# Fitting a nanobody to a Hint domain-containing protein

This site asks a binder to satisfy charged, greasy and backbone groups all at once. On the target, a Hint domain-containing protein from Shimia, loops bearing arginines and lysines flank a hydrophobic patch, and any polar group buried in covering that patch needs a partner. All structures and outcomes here come from a structure prediction model rather than experiment, so real binding may differ.

Target sequence: MSLATNEQLPLDEFPDADCAEGNEFTGVWTIPGFLGKTKVMTSFGNLPIEALRLRDPVKTRSGHFRKVAWVDQLSLDRDFTFDVPDALPVQIGRGTLGPNFPLTDVCMSPEQIILPTKHGGKPVLARDLVGRPRIIRPFPRTFTYYLFHCGQPEDVLVDGMWCQTSP

Starting nanobody: QVQLVESGGGLVQAGGSLRLSCAASRSISDFSIMGWYRQAPGKQRELVADIASDGDTKYADSVKGRFTIARDNAKNTAYLQMNSLKPEDTAVYYCNAQIGDDDFEELWGQGTQVTVSS

Modelled complex:
Amino acid sequence: MSLATNEQLPLDEFPDADCAEGNEFTGVWTIPGFLGKTKVMTSFGNLPIEALRLRDPVKTRSGHFRKVAWVDQLSLDRDFTFDVPDALPVQIGRGTLGPNFPLTDVCMSPEQIILPTKHGGKPVLARDLVGRPRIIRPFPRTFTYYLFHCGQPEDVLVDGMWCQTSP
Amino acid sequence: QVQLVESGGGLVQAGGSLRLSCAASRSISDFSIMGWYRQAPGKQRELVADIASDGDTKYADSVKGRFTIARDNAKNTAYLQMNSLKPEDTAVYYCNAQIGDDDFEELWGQGTQVTVSS
Repeated sequence: MSLATNEQLPLDEFPDADCAEGNEFTGVWTIPGFLGKTKVMTSFGNLPIEALRLRDPVKTRSGHFRKVAWVDQLSLDRDFTFDVPDALPVQIGRGTLGPNFPLTDVCMSPEQIILPTKHGGKPVLARDLVGRPRIIRPFPRTFTYYLFHCGQPEDVLVDGMWCQTSP
Repeated sequence: QVQLVESGGGLVQAGGSLRLSCAASRSISDFSIMGWYRQAPGKQRELVADIASDGDTKYADSVKGRFTIARDNAKNTAYLQMNSLKPEDTAVYYCNAQIGDDDFEELWGQGTQVTVSS
């Protein structure tokens, strides 16, 4: 029901969804997201992203809490990732980007944008960090990316990392 | 401009020991990860060991139990103690450091040769 999400491809560019969606998709993966146990800072403290719900107040980089306006999830399996290996997650080991940065091992989409702690620093894609110490590409049999935004572009605090979200 | 300076490489007989050092060219208070990679002729560069600022360590399976990484944060220096060396440990060893959460900077040393003769 929630398939029309963070689309990088217009709906009319996808193969027929009933027909063999994973087998005929050979496009470039462009969807950000996090695996479900990833913690997002809210006014209630850190919550796993899989438990995040509409209207939850997430901490943003401006210091304001913003309410979640939209959530979605995409579950992928080996059939899909054989055809689209770029969809496989990036695992960022704790502390690899700085002290407590991230706080724990975090798995995310290679298309997820991470921001430096200082304002004005250059954003990086998770995939561009692969090959650094403790940053690898695991090959799980199945996994789910969780996505959300607050109705406008916001930078949210994910396990100690500022991560970009946008509608 | 910060540089990494490696020392301690050389030629050693199998079963011997070497200790590698990697120091920053100036004081840096917050390297997040310091570590060692190695590259043998015709092979890809591989992680040997790394150590985080809180002392957490990781090792390649091929060196566990034989190599020990340590870190002196006050001197921004990492040490790799290599014991029970084998001919397959022969490689150029490169120091690597990740500088903090600003700009995601990464530093590499120029490499030091370790040669283990049978």

Numbering is sequential along each chain and follows no antibody scheme. Each round mutates the parent sequence, meaning the best design so far, and mutations carry forward only where stated.

## Round 1: S32M, D56E

In the binder, CDR1's Ser32 hydrogen-bonds to the backbone of target Thr96 and rests on Gly98, while CDR2's Asp56 holds target Arg134 by a salt bridge and a backbone hydrogen bond. What do longer side chains do here?

Prediction: The variant is predicted to bind worse, with no reliable pose. Methionine may crowd the target loop, though either mutation could be responsible.

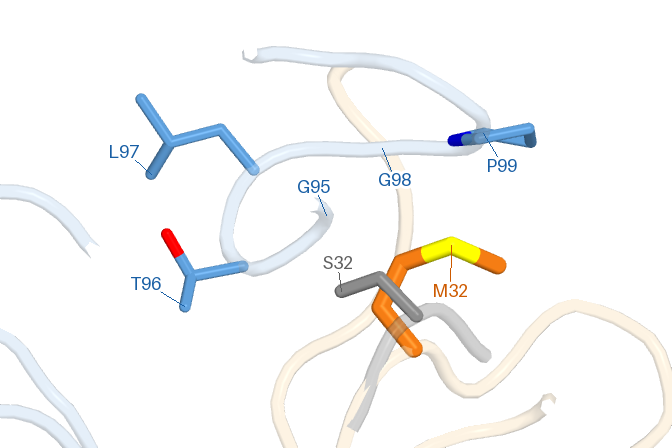
S32M beside target Thr96 and Gly98, with the old side chain gray, the new one orange and target residues blue. Only one of the repeated predictions is pictured each time, with dashes for its possible hydrogen bonds; the text follows the consensus of the predictions, so the two can differ.

## Round 2: S32T, E105T

Binder Ser32 sits against target Thr96 and Gly98, and CDR3's Glu105 grazes target Arg132. How does threonine fare in both places?

Prediction: The pair is predicted to be harmless, without being a gain. Both threonines reproduce the old contacts, probably because one retains a hydroxyl and the other is peripheral.

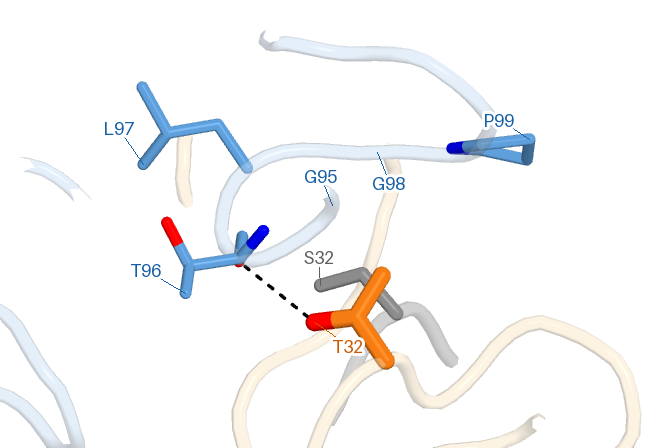
S32T beside target Thr96 and Gly98.

## Round 3: S32Y, F104Y

Binder Ser32 bonds to target Thr96, while CDR3's Phe104 nestles among target Leu97, Phe101, Leu115, Pro116 and Val124. What if both become tyrosine?

Prediction: Together they are predicted to be very harmful, and no dependable complex emerges. A ring may be too bulky at 32, or a hydroxyl costly to bury at 104.

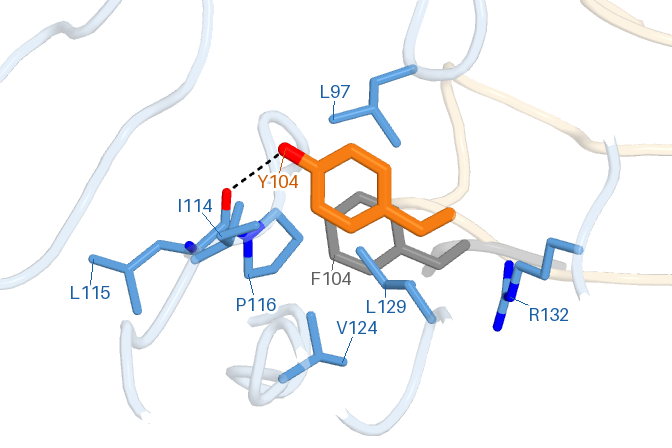
F104Y among target Leu97, Pro116 and Val124.

## Round 4: D50F, G100L, D103E

CDR2's Asp50 forms a salt bridge with target Arg134. In CDR3, Gly100 brushes target Leu97 and Gly98, and Asp103 skims target Pro116, Gly121 and Lys122. What follows when all three grow?

Prediction: This design is predicted to bind worse, and its placement is uncertain. Phenylalanine cannot form the salt bridge, which may be part of the cost.

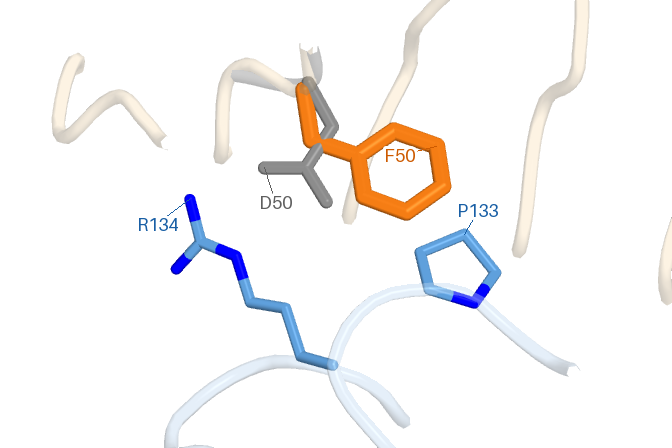
D50F near target Pro133 and Arg134, overlaid on the parent's pose.

## Round 5: I33Y, A52E, K58E

CDR1's Ile33 lies against target Thr96, Pro133 and Arg134. In CDR2, Lys58 leans on that arginine and Ala52 just reaches it. How do a tyrosine and two glutamates compare?

Prediction: They are predicted to be very harmful, leaving no trustworthy pose. Acids would seem to suit an arginine, so the bulky tyrosine is a suspect, though it is not tested alone.

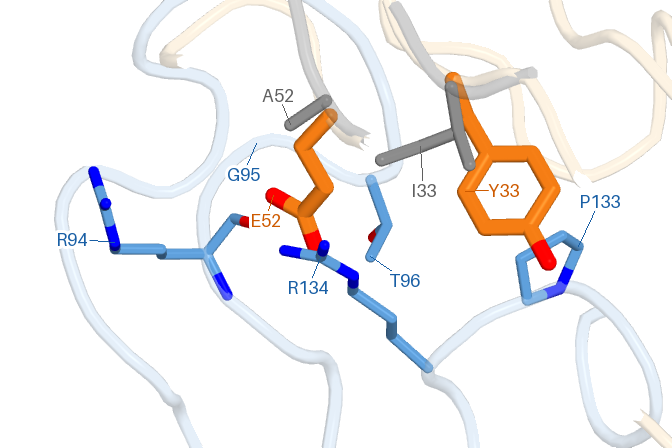
I33Y and A52E near target Arg94, Thr96 and Arg134, overlaid on the parent's pose.

## Round 6: S53I, D54E

CDR2's Ser53 lightly touches target Pro99, and binder Asp54 pairs with target Arg94. What comes of a hydrophobic branch beside a longer acid?

Prediction: The nanobody is predicted to bind worse and cannot be placed reliably. Its charge is unchanged, so salt bridge geometry or the added bulk may be the problem.

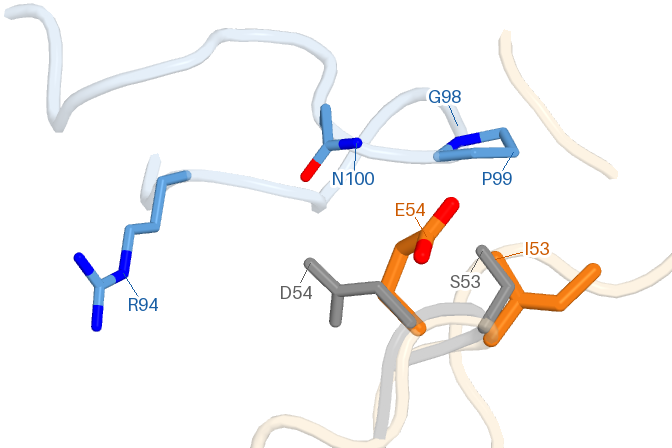
D54E and S53I near target Arg94 and Pro99.

## Round 7: I51V, D56G, D101A

Binder Ile51 grazes target Arg134, the salt bridge partner of binder Asp56. CDR3's Asp101 touches target Phe101 and bonds backbone to backbone with Leu97 and Thr117. What does trimming all three do?

Prediction: The variant is predicted to bind about as well as the parent sequence. That salt bridge goes, but the backbone bonds survive. Binder Ala101 adds packing against target Leu97, and binder Asp102 gains hydrogen bonds to target Thr117 and Lys118, perhaps offsetting the loss.

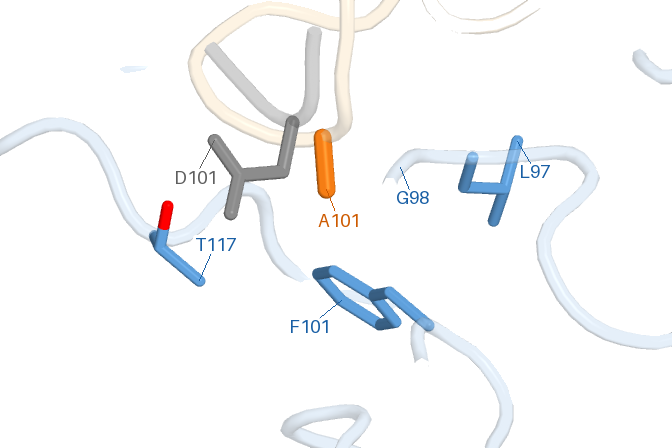
D101A beside target Leu97, Phe101 and Thr117.

## Round 8: Q98D

CDR3's Gln98 hydrogen-bonds to target Arg132 and lies against both it and Pro133. How does an acid fare beside this arginine?

Prediction: Q98D is predicted to be harmful, with no clear binding pose. Aspartate may be too short to replace glutamine's packing, despite its complementary charge.

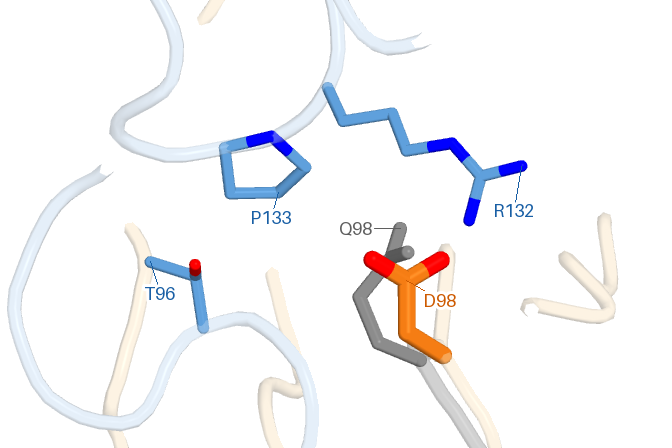
Q98D near target Arg132 and Pro133.

## Round 9: D30N, D56L, F104L

CDR1's Asp30 has no steady target contact, binder Asp56 pairs with target Arg134, and binder Phe104 covers the hydrophobic patch. What happens without the two acids and the ring?

Prediction: The result is predicted to bind worse, and its pose is unresolved. Leucine may fill the patch less fully, although the lost charges could also matter.

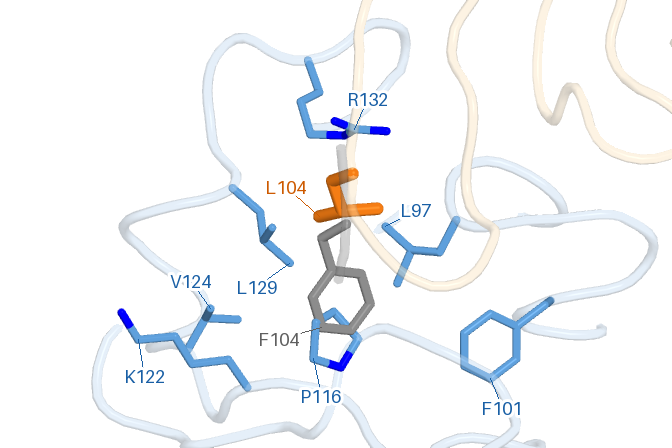
F104L among target Leu97, Phe101 and Val124.

## Round 10: S32A, I33R, Q98L

Binder Ser32 and Gln98 hydrogen-bond to target Thr96 and Arg132 respectively, and binder Ile33 contacts target Thr96, Pro133 and Arg134. What do two nonpolar replacements and an arginine bring?

Prediction: This set is predicted to be very harmful and yields no convincing complex. A positive charge beside target Arg134 is a plausible cause, but the three effects cannot be separated.

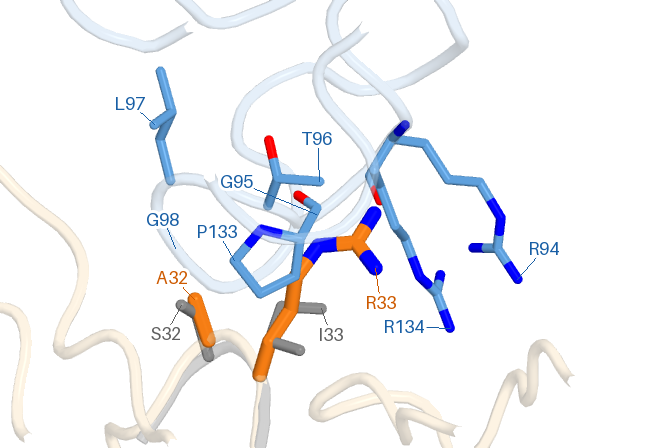
I33R and S32A near target Thr96 and Arg134, overlaid on the parent's pose.

## Round 11: G100D

Binder Gly100 makes only glancing contact with target Leu97 and Gly98. What if it gains an acidic side chain?

Prediction: With this single mutation, the nanobody is predicted to bind much worse and has no settled pose. The faint contacts do not explain so large an effect; CDR3 may need glycine's small size or unusual backbone angles.

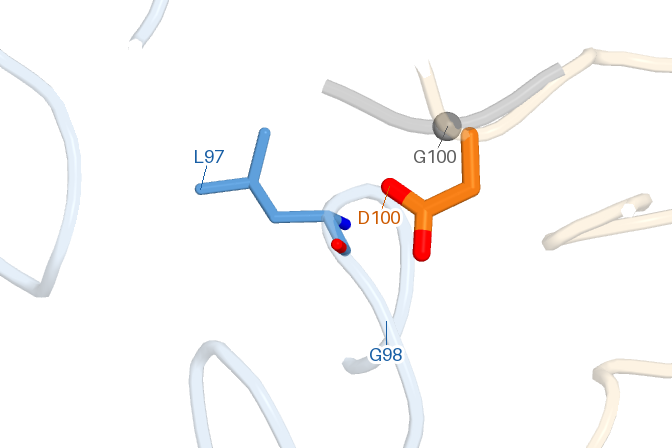
G100D beside target Leu97 and Gly98.

## Round 12: A52I, K58R, D102E

Binder Ala52 just reaches target Arg134, binder Lys58 rests on it, and CDR3's Asp102 lies against target Lys118. How do larger residues of the same classes fare?

Prediction: The trio is predicted to be helpful and joins the parent sequence. Binder Ile52 packs against target Arg94 and Arg134, while binder Arg58 contacts the latter despite their like charges. Binder Glu102 only brushes the target, but binder Asp101 gains a backbone bond to target Lys118, and binder Ile33 loses its packing with target Thr96. Isoleucine's extra contact may drive the gain, though no variant isolates it.

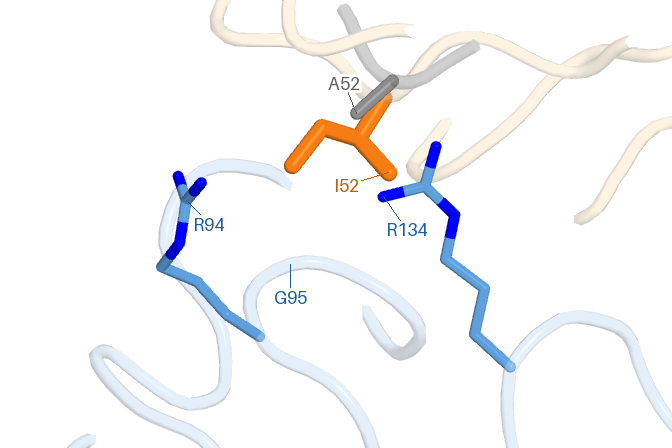
A52I beside target Arg94, Gly95 and Arg134.

## Round 13: Q98L, F104W

Binder Gln98 bonds to target Arg132 and touches Pro133, while binder Phe104 occupies the hydrophobic patch. What do a leucine and a larger ring do?

Prediction: This design is predicted to bind much better and becomes the parent sequence. Binder Leu98 packs against target Arg132 and Pro133. Binder Trp104 reaches target Leu129 and hydrogen-bonds to the backbone of Leu97, and binder Glu102 gains a backbone bond to target Lys122. Fuller hydrophobic burial is a likely reason. Q98L also appears in round 10, suggesting that its companions or background account for that loss.

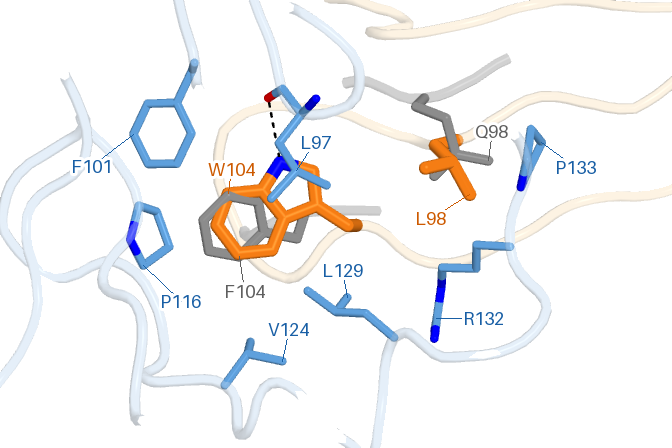
F104W and Q98L among target Leu97, Leu129, Arg132 and Pro133.

## Round 14: D50N, D101N

Binder Asp50 forms a salt bridge with target Arg134, and binder Asp101 now only grazes target Pro116 and Lys118. What if both acids become amides?

Prediction: The exchange is predicted to be very harmful, and the pose becomes uncertain. Shape hardly changes, so lost charge, perhaps chiefly at the salt bridge, is the likely cause.

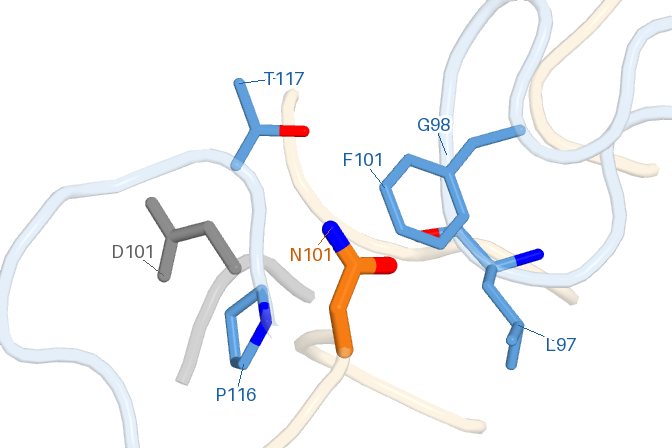
D101N near target Phe101, Pro116 and Thr117, overlaid on the parent's pose.

## Round 15: R58M, W104F

Binder Arg58 presses against the like-charged target Arg134, and binder Trp104 spans the patch and bonds to target Leu97. What comes of removing that charge and restoring phenylalanine?

Prediction: The variant is predicted to bind much worse. Binder Met58 still touches target Arg134, but binder Phe104 lacks the bond to target Leu97 and the packing with Phe101 and Leu129. Target Arg94 also loses contacts with binder Ile52 and Asp56, so the damage may lie in either region.

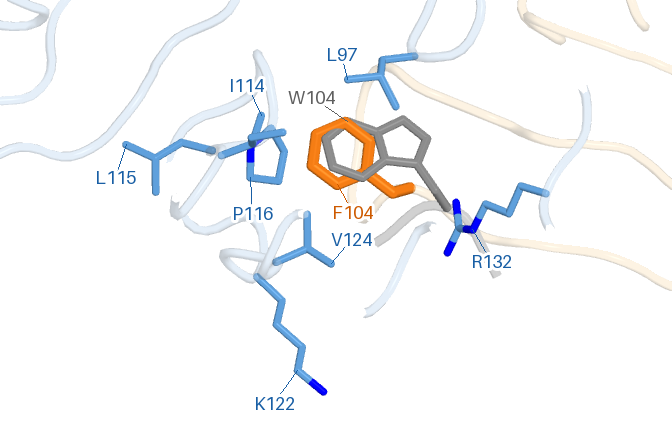
W104F among target Leu97, Ile114, Pro116 and Val124.

## Round 16: S32G

Binder Ser32 hydrogen-bonds to the backbone of target Thr96 and now touches Leu97. What happens with no side chain there?

Prediction: S32G is predicted to be helpful and enters the parent sequence. Glycine itself only skims the target, but binder Ile33 gains packing and a backbone bond with target Thr96. Binder Leu98 trades target Pro133 for Leu97, which loses its hydrogen bond to binder Trp104. Glycine probably lets CDR1 settle closer to the target backbone.

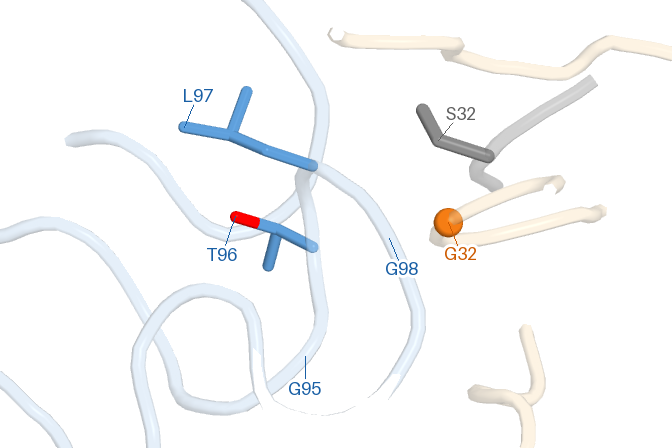
S32G beside target Gly95, Thr96, Leu97 and Gly98.

## Round 17: R58L, W104F

Binder Arg58 still leans on target Arg134, and binder Trp104 fills the patch, now bonding to the backbone of target Lys122. How do leucine and phenylalanine fare in this background?

Prediction: They are predicted to be harmless, and the parent sequence stays as it is. Binder Leu58 hardly reaches target Arg134, while binder Phe104 loses the bond to target Lys122 but covers the patch, including Phe101 and Leu129. The contrast with round 15 may reflect binder Gly32 or the different residue at 58.

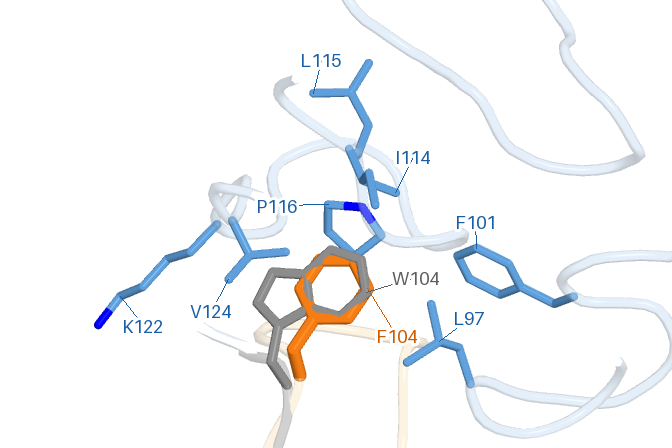
W104F among target Leu97, Phe101, Lys122 and Val124.

## Round 18: I33V, D50M, N96V

Binder Ile33 contacts target Thr96, Pro133 and Arg134, binder Asp50 pairs with that arginine, and CDR3's Asn96 brushes target Pro133. What do two valines and a methionine do?

Prediction: The combination is predicted to bind much worse, with no credible pose. Losing the salt bridge is a likely contributor, possibly alongside thinner packing at 33.

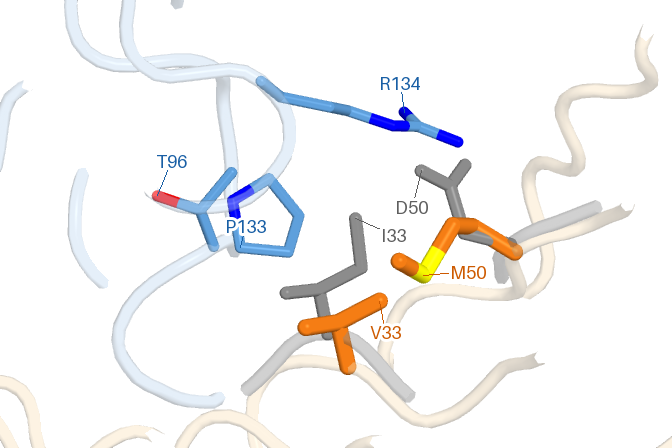
I33V and D50M near target Thr96, Pro133 and Arg134, overlaid on the parent's pose.

## What does this target want from a binder?

The best design comes from round 16. It carries S32G, A52I, K58R, Q98L, D102E and F104W, and is predicted to bind much better than the start, with a confidently modelled interface.

Final nanobody: QVQLVESGGGLVQAGGSLRLSCAASRSISDFGIMGWYRQAPGKQRELVADIISDGDTRYADSVKGRFTIARDNAKNTAYLQMNSLKPEDTAVYYCNALIGDEDWEELWGQGTQVTVSS

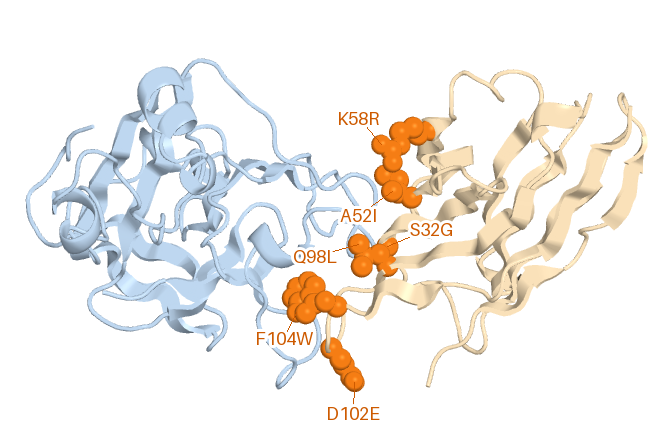
The final complex, with the target pale blue, the binder pale orange and side chains that differ from the start as orange spheres.

The predictions favor a large, hydrophobic aromatic residue at binder position 104, over target Leu97, Phe101, Pro116, Val124 and Leu129. Tryptophan serves in the best design, though phenylalanine can suffice in some settings. Binder Ile33, Ile52 and Leu98 add nonpolar packing along the arginine-bearing loops.

They also favor well-placed acids, with binder Asp50 facing target Arg134 and binder Asp54 facing target Arg94. Every variant lacking Asp50 is predicted to bind worse, although each has other mutations too. Binder Glu102 pairs with target Lys118, while the acid at binder position 56 appears dispensable.

Glycine is favored at binder positions 32 and 100, probably because it helps CDR1 and CDR3 bond directly to the target backbone. The predictions argue against aspartate at 98 or 100 and, less certainly because the mutations come in groups, against bulk at 32, tyrosine or arginine at 33, and tyrosine or leucine at 104.